# Shaping a helical minibinder for SigR

A tryptophan sits in the middle of a helical surface on the ECF RNA polymerase sigma factor SigR from Clostridiaceae, with nonpolar side chains beside it and charged ones farther out. That surface is the target for a 70-residue minibinder built from two helices. All structures and binding outcomes here are computed, and none has been measured.

Target sequence, possibly one domain of the protein: MKGVNNILNIEDIIDTYKDNLYKLCMKLTNNKIDADDLFQDTWLKLYKNFYKIDKQKSIKNWIYTICINIYRDNYSKKKRWLNIIVDFFDSKTKHEIIEQQSTNECETEITVLDNIEKNIIKDMINELDDKYRLPIILFYYSHYSYSEIANILSLPIGTVKFRLNTGKKLLKRKLESINFKEGCK

Starting binder: SRERERERERERERLEALFKEMVRSWMDYPGAANAGDDASPEERERKRQRYEDARRAYREARAEFERRNQ

Computed backbone of the complex, before any changes:
């Protein structure tokens, strides 16, 4: 039945992808304030560029590519560091280096102790360099194929496979380090 | 003319504001849906209805804009 209405309404696209995109934003930024902003920025960018839509290409991949690009440009650890340097350099008065106070990612205390193991794995992933972290998030939490990840991240597929493999090894070492500390049991 | 182009730009800005409100209203709704423990069924339904209202407002405004500027 190829005679389906092919009128694309952006609100229908939002309804289709909003839950999964929001989960991605949370994984990328690891806090609600930044995730909300990234989510809205992603949709606004799609809105402004909607006239360029290629109906023959994956809308899902386009949305996620937009989200990843905005994340890299405005929300990544590297970009925040660069913005701190620029603000410090431009300041007429000495401006303190503002580390986000991210030492308290779970605010001041853990709210759910029965989820400690899930939080430990989440923290280990969040400590990875983005070149490993982004493919891991897309593959394991968003369930993209290697080729889709390559498209979204603008990488050769071999690079995606290598980074996924290297990232898994780094996570394994971190997990073994934690188990070694607890291995007195 | 320039005046009509300025009016169209103001209309585009209003559309963009409605679009942003639609997205914002959904962010309240997915928090309830995804958190699970923050929302009663009644709160979830109210947030869902606010999203649907904002979505309809945007769609109606877009349709009007397209009629006036074809």
């Amino acid at each position: 039945m190829k005679g389906v209405n092919n009128i694309l309404n952006i609100e229908d696209i939002i309804d289709t992808y909003k839950d999964n995109l929001y989960k991605l934003c949370m994984k990328l930024t690891n806090n609600k304030i930044d995730a909300d902003d990234l989510f809205q920025d992603t949709w606004l960018k799609l809105y402004k560029n909607f006239y360029k839509i290629d109906k023959q290409k994956s809308i899902k991949n386009w949305i996620y590519t937009i989200c990843i690009n905005i994340y890299r440009d405005n929300y990544s650890k590297k970009k925040r560091w660069l913005n701190i340097i620029v603000d410090f350099f431009d300041s007429k008065t000495k401006h303190e280096i503002i580390e986000q106070q991210s030492t308290n990612e779970c605010e001041t205390e853990i709210t759910v102790l029965d989820n400690i193991e899930k939080n430990i794995i989440k923290d280990m992933i969040n400590e990875l360099d983005d070149k490993y972290r982004l493919p891991i998030i897309l593959f394991y939490y968003s369930h993209y194929s290697y080729s889709e990840i390559a498209n979204i991240l603008s990488l050769p597929i071999g690079t995606v496979k290598f980074r996924l493999n290297t990232g898994k090894k780094l996570l394994k070492r971190k997990l073994e380090s934690i188990n070694f500390k607890e291995g007195c049991k | 003319s320039r005046e009509r182009e300025r009016e169209r730009e103001r209309e585009r800005e209003r559309l963009e504001a409605l679009f942003k409100e639609m997205v914002r209203s959904w962010m309240d709704y997915p928090g309830a849906a995804n958190a699970g423990d923050d929302a009663s069924p009644e709160e979830r339904e109210r947030k869902r209805q606010r999203y649907e209202d904002a979505r309809r407002a945007y769609r109606e405004a877009r349709a009007e804009f397209e009629r006036r500027n074809q």

At the start, the binder's first helix lays Phe19 and Val23 against that tryptophan, target Trp43, while binder Trp26 meets target Tyr22 and Phe39. The second helix brings tyrosines and arginines toward target Glu11, Asp12 and Asp15. Every substitution is in the binder. Each variant is made from the running best and replaces it only by ranking higher.

## 1. A39V+E52L

What happens when A39V+E52L adds nonpolar bulk to the loop and second helix?

Prediction: The variant ranks lower than the start. Neither original residue has a steady target contact. Val39 still has none, and Leu52 only grazes target Glu109 as the binder adopts a different pose. Local contacts do not explain the move.

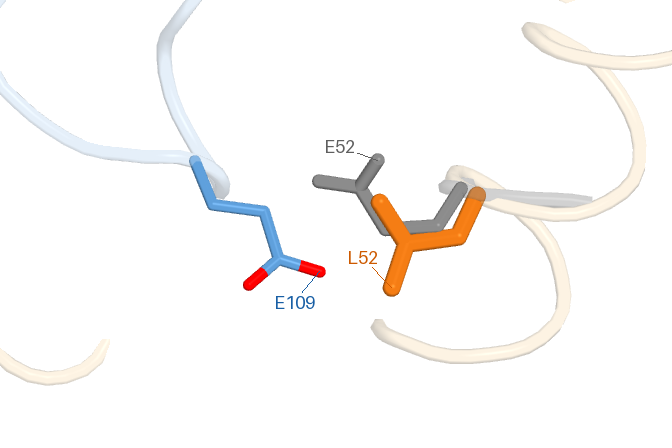
E52L near target Glu109, with the old binder laid onto the new pose, the old side chain gray, the new one orange and target residues blue. Only one of the repeated predictions is pictured each time, with dashes for its possible hydrogen bonds; the description keeps to bonds found in a majority of the models.

## 2. M27A+D28N

How does the first helix take M27A+D28N, which shortens one side chain and neutralizes the next?

Prediction: It scores above the start and becomes the running best. Met27 lies against target Asp36, Phe39 and Gln40, whereas Ala27 keeps the Asp36 contact and makes a backbone hydrogen bond to target Lys32. Asn28 brushes Asp36, where Asp28 has no steady contact. A closer fit or less charge repulsion could be responsible.

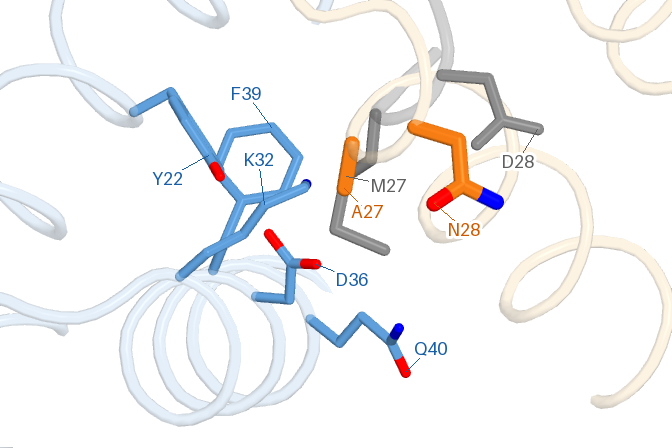
M27A+D28N with target Tyr22, Lys32, Asp36, Phe39 and Gln40.

## 3. F19Y+R24P+R55A

What follows when F19Y+R24P+R55A adds a hydroxyl and replaces an arginine in each helix?

Prediction: By the model, binding is far less likely. Tyr19 keeps the contacts of Phe19 and adds a hydrogen bond to the backbone of target Trp43. However, Ala55 loses the salt bridge to target Asp15, and position 24 nearly lets go of target Gln40. Proline lacks the amide hydrogen that holds a helix together, so it may also distort the binder.

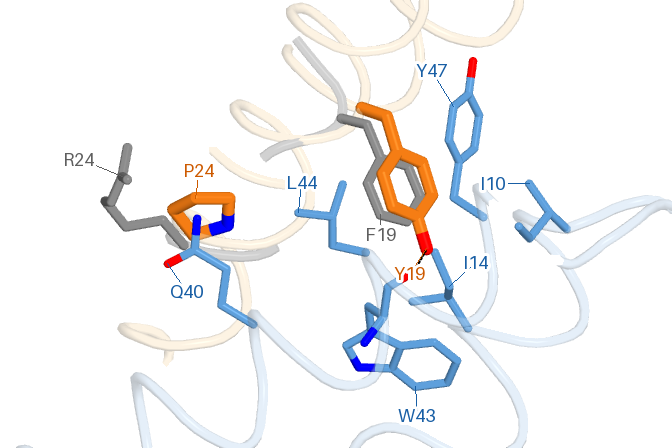
F19Y+R24P with target Ile10, Ile14, Gln40, Trp43, Leu44 and Tyr47.

## 4. A32P+N34F

Where does A32P+N34F, near the end of the first helix, place the design?

Prediction: It ranks below the running best. Asn34 only skims target Tyr22, while Phe34 rests against both Tyr22 and Lys23. Position 32 has no steady contact either way, so helix strain from proline may outweigh the added packing.

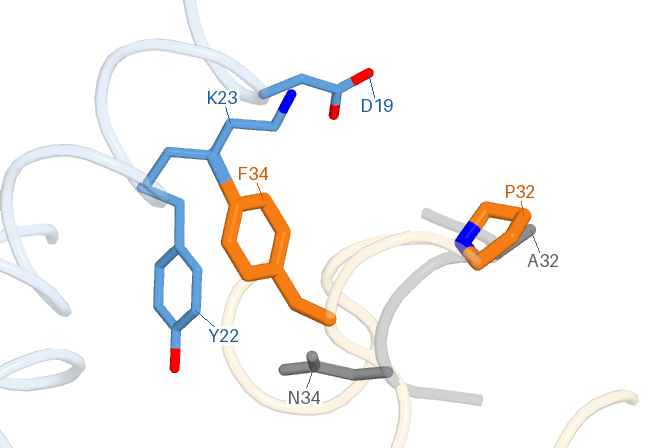
A32P+N34F with target Asp19, Tyr22 and Lys23.

## 5. A27F+A33L

What if A27F+A33L enlarges two alanines in the first helix?

Prediction: The variant ranks far lower, and no reliable pose emerges. In the running best, Ala27 sits against target Asp36 and Ala33 has no steady partner. Since methionine also fits at 27, the trouble could be the ring's rigid bulk, though Leu33 may contribute.

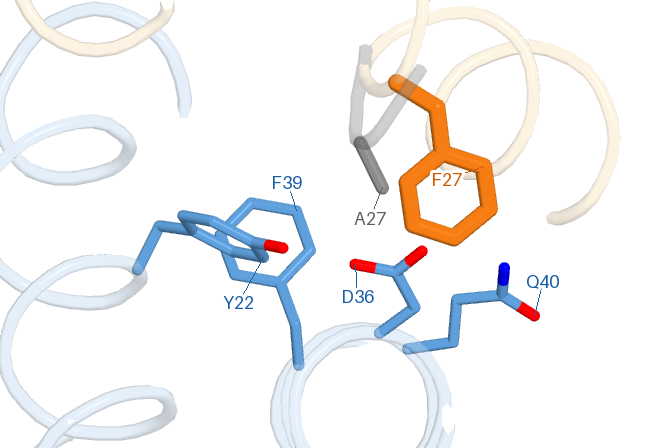
A27F with target Tyr22, Asp36, Phe39 and Gln40.

## 6. R24M+Y51E+R55Y

How does the more negative binder made by R24M+Y51E+R55Y fare?

Prediction: It scores far below the running best, and the pose shifts. Glu51 loses the hydrogen bonds from Tyr51 to target Asp15 and Lys18. Tyr55 leans on target Glu11 but gives up the salt bridge to Asp15, and Met24 hardly reaches target Gln40. The added negative charge probably suits this acidic patch poorly.

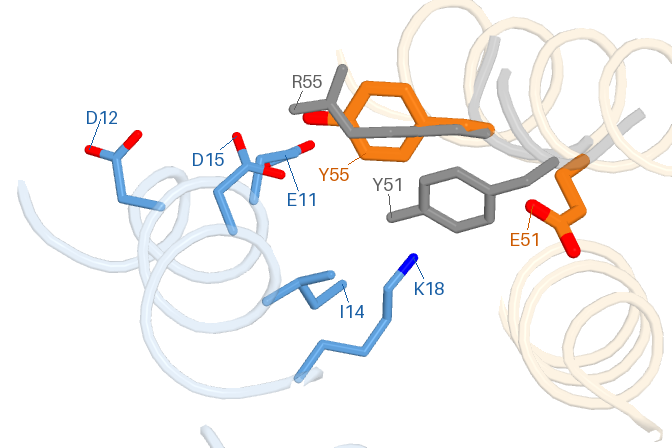
Y51E+R55Y with target Glu11, Asp12, Ile14, Asp15 and Lys18.

## 7. L15W+D37E+Y58D

What comes of altering both helices and the loop with L15W+D37E+Y58D?

Prediction: Binding becomes far less likely by the model, which cannot place the binder with confidence. Beforehand, Tyr58 nestles against target Ile10, Glu11 and Tyr47, Leu15 grazes Tyr47, and Asp37 has no steady contact. Aspartate at 58 would put a short acid near target Glu11, a plausible cost, although bulky Trp15 could also interfere.

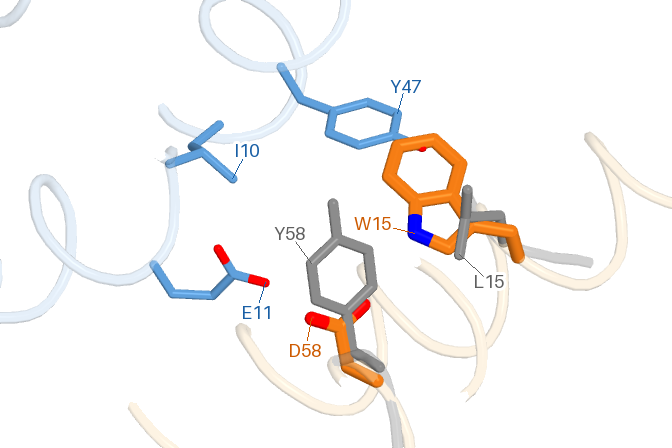
L15W+Y58D laid onto the earlier design's pose, with target Ile10, Glu11 and Tyr47.

## 8. E16G+A33F+R55V

How do the helices respond to E16G+A33F+R55V?

Prediction: This variant ranks far lower and lacks a dependable pose. Glycine removes the Glu16 side chain, which lies along target Leu44 and Tyr47 and pairs with target Lys48. Valine cannot replace the salt bridge from Arg55 to target Asp15. Both newcomers also favor helices less, while the effect of Phe33 is unknown.

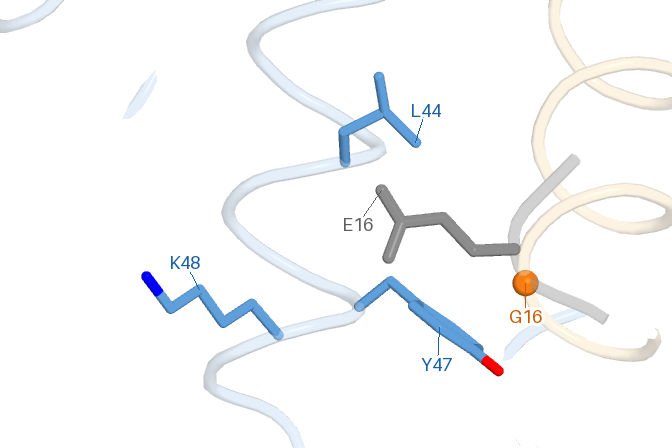
E16G with target Leu44, Tyr47 and Lys48.

## 9. W26D+Y58I

What happens when W26D+Y58I exchanges an aromatic residue in each helix?

Prediction: The design scores far below the running best, with its placement uncertain. Trp26 spans target Lys18, Asp19, Tyr22 and Phe39. Aspartate is too small to cover that surface and may be repelled by Asp19, while isoleucine probably cannot match the reach of Tyr58 toward target Tyr47.

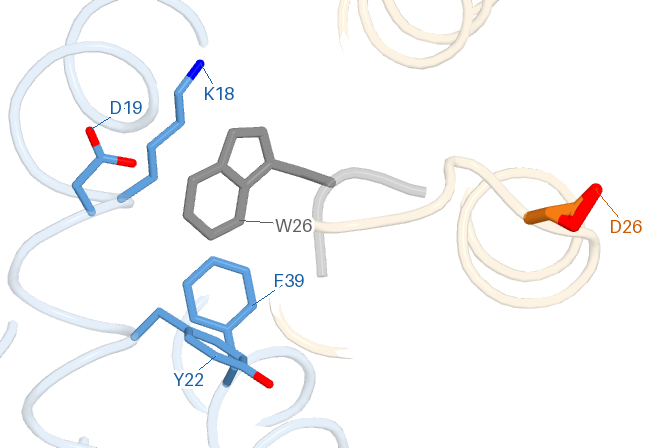
W26D laid onto the earlier design's pose, with target Lys18, Asp19, Tyr22 and Phe39.

## 10. A33P+Y51R+Y58F

Where does A33P+Y51R+Y58F land, with a new proline and two tyrosines replaced?

Prediction: It ranks lower, in a shifted pose. Phe58 retains target Tyr47 but loses Ile10 and Glu11, and Arg51 makes none of the hydrogen bonds of Tyr51. Pro33, like the alanine before it, has no steady contact, but it may bend the first helix. Any of these could contribute.

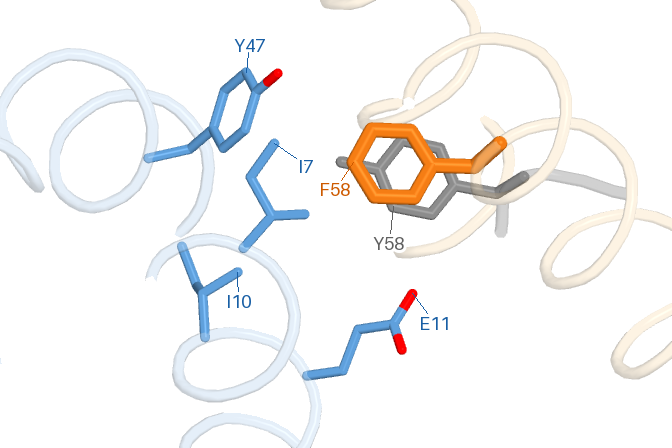
Y58F with target Ile7, Ile10, Glu11 and Tyr47.

## 11. N28D+D37L+Y58Q

What is the effect of N28D+D37L+Y58Q, which includes a return to aspartate at 28?

Prediction: The model finds it far less likely to bind. Gln58 hydrogen bonds to target Tyr47 but loses the ring's packing, suggesting that a polar link is a poor replacement. Position 28 no longer brushes target Asp36, perhaps through repulsion, and loop position 37 still has no steady contact.

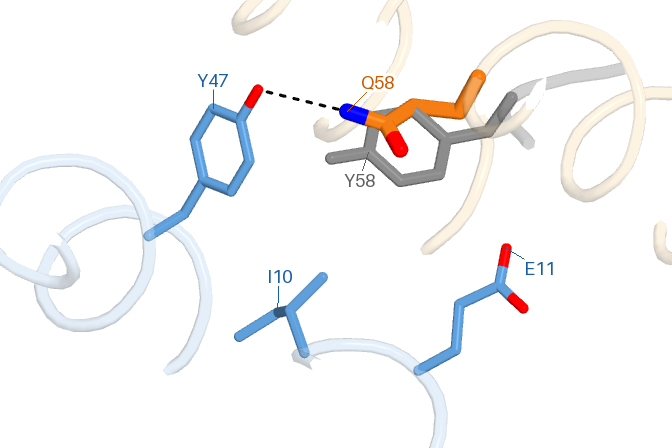
Y58Q with target Ile10, Glu11 and Tyr47.

## 12. F19I+Y51K

How does F19I+Y51K compare, with a branched side chain and an amine in place of rings?

Prediction: It ranks far lower, and no trustworthy pose is found. Phe19 fills a nonpolar patch formed by target Ile10, Ile14, Trp43 and Tyr47. Isoleucine is also nonpolar but may be too short for it. The Tyr51 hydroxyl disappears too, so the causes cannot be separated.

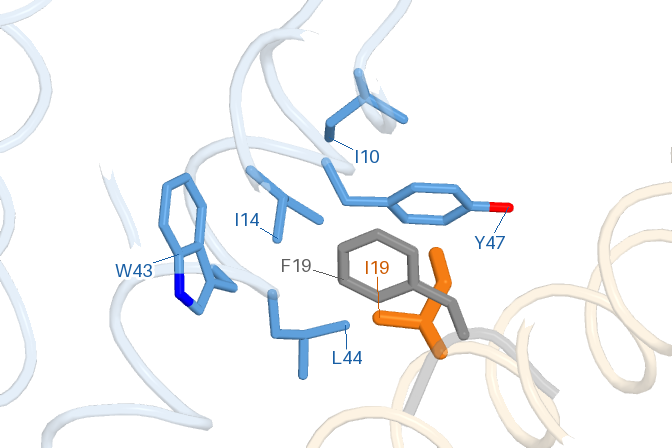
F19I laid onto the earlier design's pose, with target Ile10, Ile14, Trp43, Leu44 and Tyr47.

## 13. Y51I+R59G

What does Y51I+R59G do in the second helix?

Prediction: The variant scores below the running best. Ile51 cannot hydrogen bond to target Asp15 and Lys18 as tyrosine does, and position 59 only skims target Glu11 before and after. The lost bonds are a likely cost, and glycine may loosen the helix.

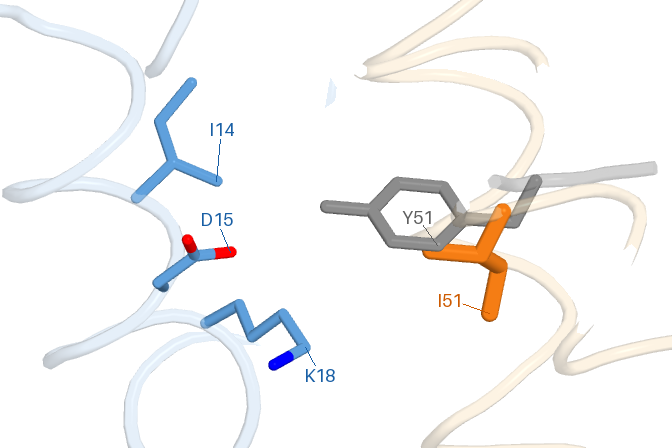
Y51I with target Ile14, Asp15 and Lys18.

## 14. E16K+W26F

What if E16K+W26F reverses a charge and swaps a ring in the first helix?

Prediction: Modelled binding is far less likely. Lys16 puts a positive charge beside target Lys48, where Glu16 forms a salt bridge. Phe26 keeps target Lys18 and Phe39 but loses Asp19 and Tyr22. Repulsion and reduced coverage may both matter.

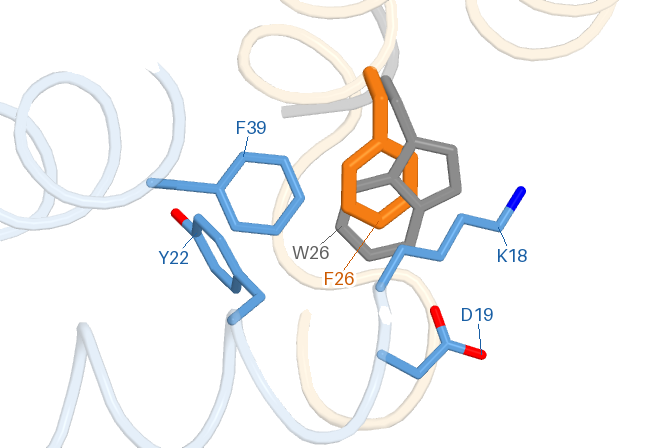
W26F with target Lys18, Asp19, Tyr22 and Phe39.

## 15. D37N+Y58L

How does the design fare with D37N+Y58L, in the loop and second helix?

Prediction: It ranks far lower. Leu58 merely grazes target Glu11, without the tyrosine's hold on Ile10 and Tyr47, and binder Phe19 also loses target Ile10. Position 37 has no steady contact in either form, making the missing ring the likelier cause.

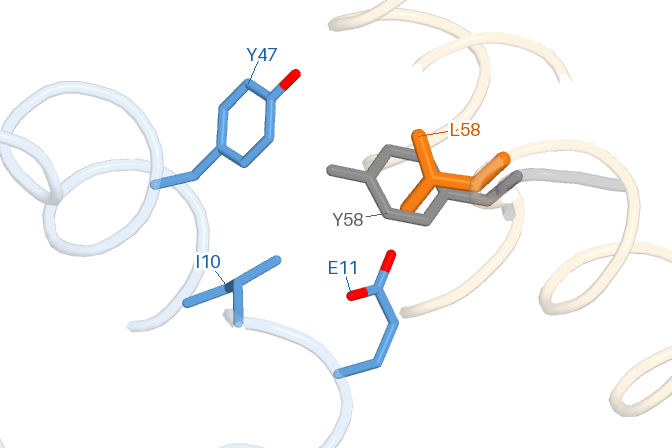
Y58L with target Ile10, Glu11 and Tyr47.

## 16. E11A+P30E+N34F

What results from E11A+P30E+N34F, all in the binder's first helix?

Prediction: The variant ranks higher and becomes the running best. Phe34 covers target Asp19, Tyr22 and Lys23, much more than Asn34 reaches. Glu30 gives up the proline's contact with Tyr22 and sits near the like charge of Asp19, but may steady the helix. Binder position 11 has no steady contact either way. Phe34 also appears in variant 4, which adds a proline instead of removing one, so its value may depend on a regular helix.

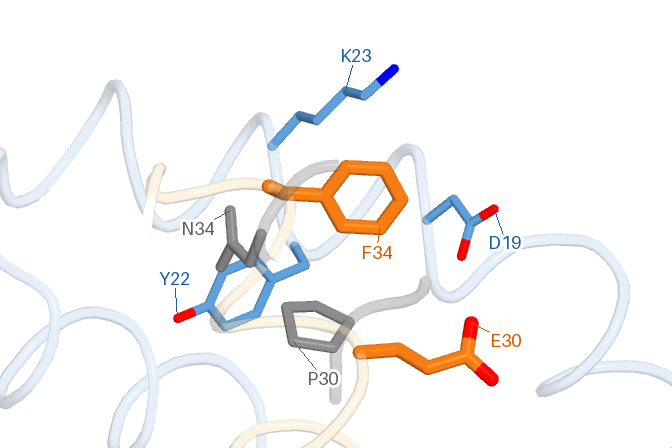
P30E+N34F with target Asp19, Tyr22 and Lys23.

## 17. A35L+R62Y

What does A35L+R62Y bring to the later part of each helix?

Prediction: It scores below the new running best. Ala35 touches target Met26, and Leu35 extends that contact to target Lys32. Tyr62 loses the arginine's light contact with target Asn9, Ile10 and Glu11, while binder Tyr58 slips off Glu11. Those losses may outweigh the extra packing.

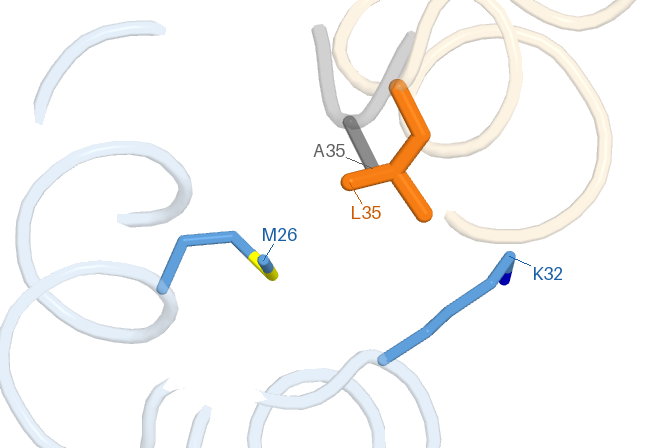
A35L with target Met26 and Lys32.

## 18. R12A+Y29W

How does R12A+Y29W do, shrinking one side chain of the first helix and enlarging another?

Prediction: It is more likely to bind, by the model, and becomes the running best. Neither position has a steady target contact before or after. Binder Glu30 no longer sits close to target Asp19, which may ease repulsion, but the contacts otherwise leave the gain unexplained.

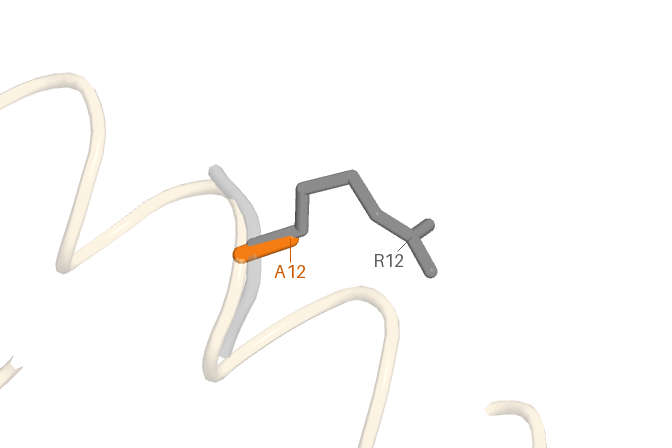
R12A, with no target residue close enough to be drawn.

## What this target wants from a binder

The overall best is variant 18, which carries E11A+R12A+M27A+D28N+Y29W+P30E+N34F. It ranks far higher than the start and has a confidently predicted interface.

Final binder: SRERERERERAAERLEALFKEMVRSWANWEGAAFAGDDASPEERERKRQRYEDARRAYREARAEFERRNQ

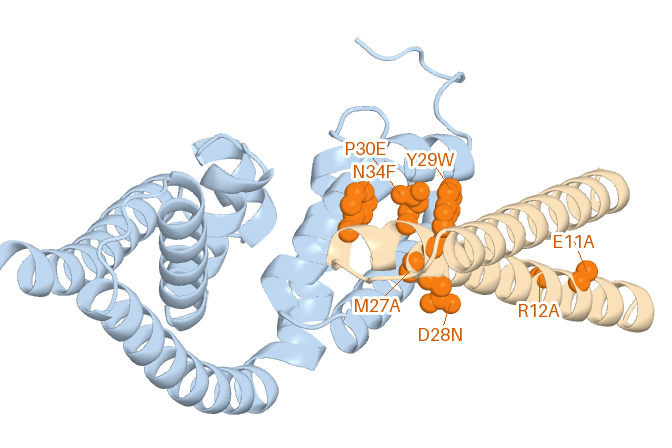
The whole final complex, with the target pale blue, the binder pale orange and side chains that differ from the start as orange spheres.

The predictions favor a nonpolar stripe along the binder's first helix: Phe19 and Val23 against target Trp43, broad Trp26 across target Tyr22 and Phe39, and Phe34 beside target Tyr22 and Lys23. They also favor acidic Glu16 opposite target Lys48, small alanines at binder positions 27 and 35, and a neutral residue at 28.

On the second helix, they favor Tyr58 against target Glu11 and Tyr47, Tyr51 hydrogen bonding to target Lys18, and Arg55 and Arg59 facing the acidic patch of target Glu11 and Asp15. Every variant without a ring at 58 ranks far lower, while the one with phenylalanine drops less.

The predictions disfavor new prolines or glycines in the helices, smaller replacements for the central aromatics, and broken salt bridges. Because every variant combines substitutions, these preferences are inferred from patterns across the designs.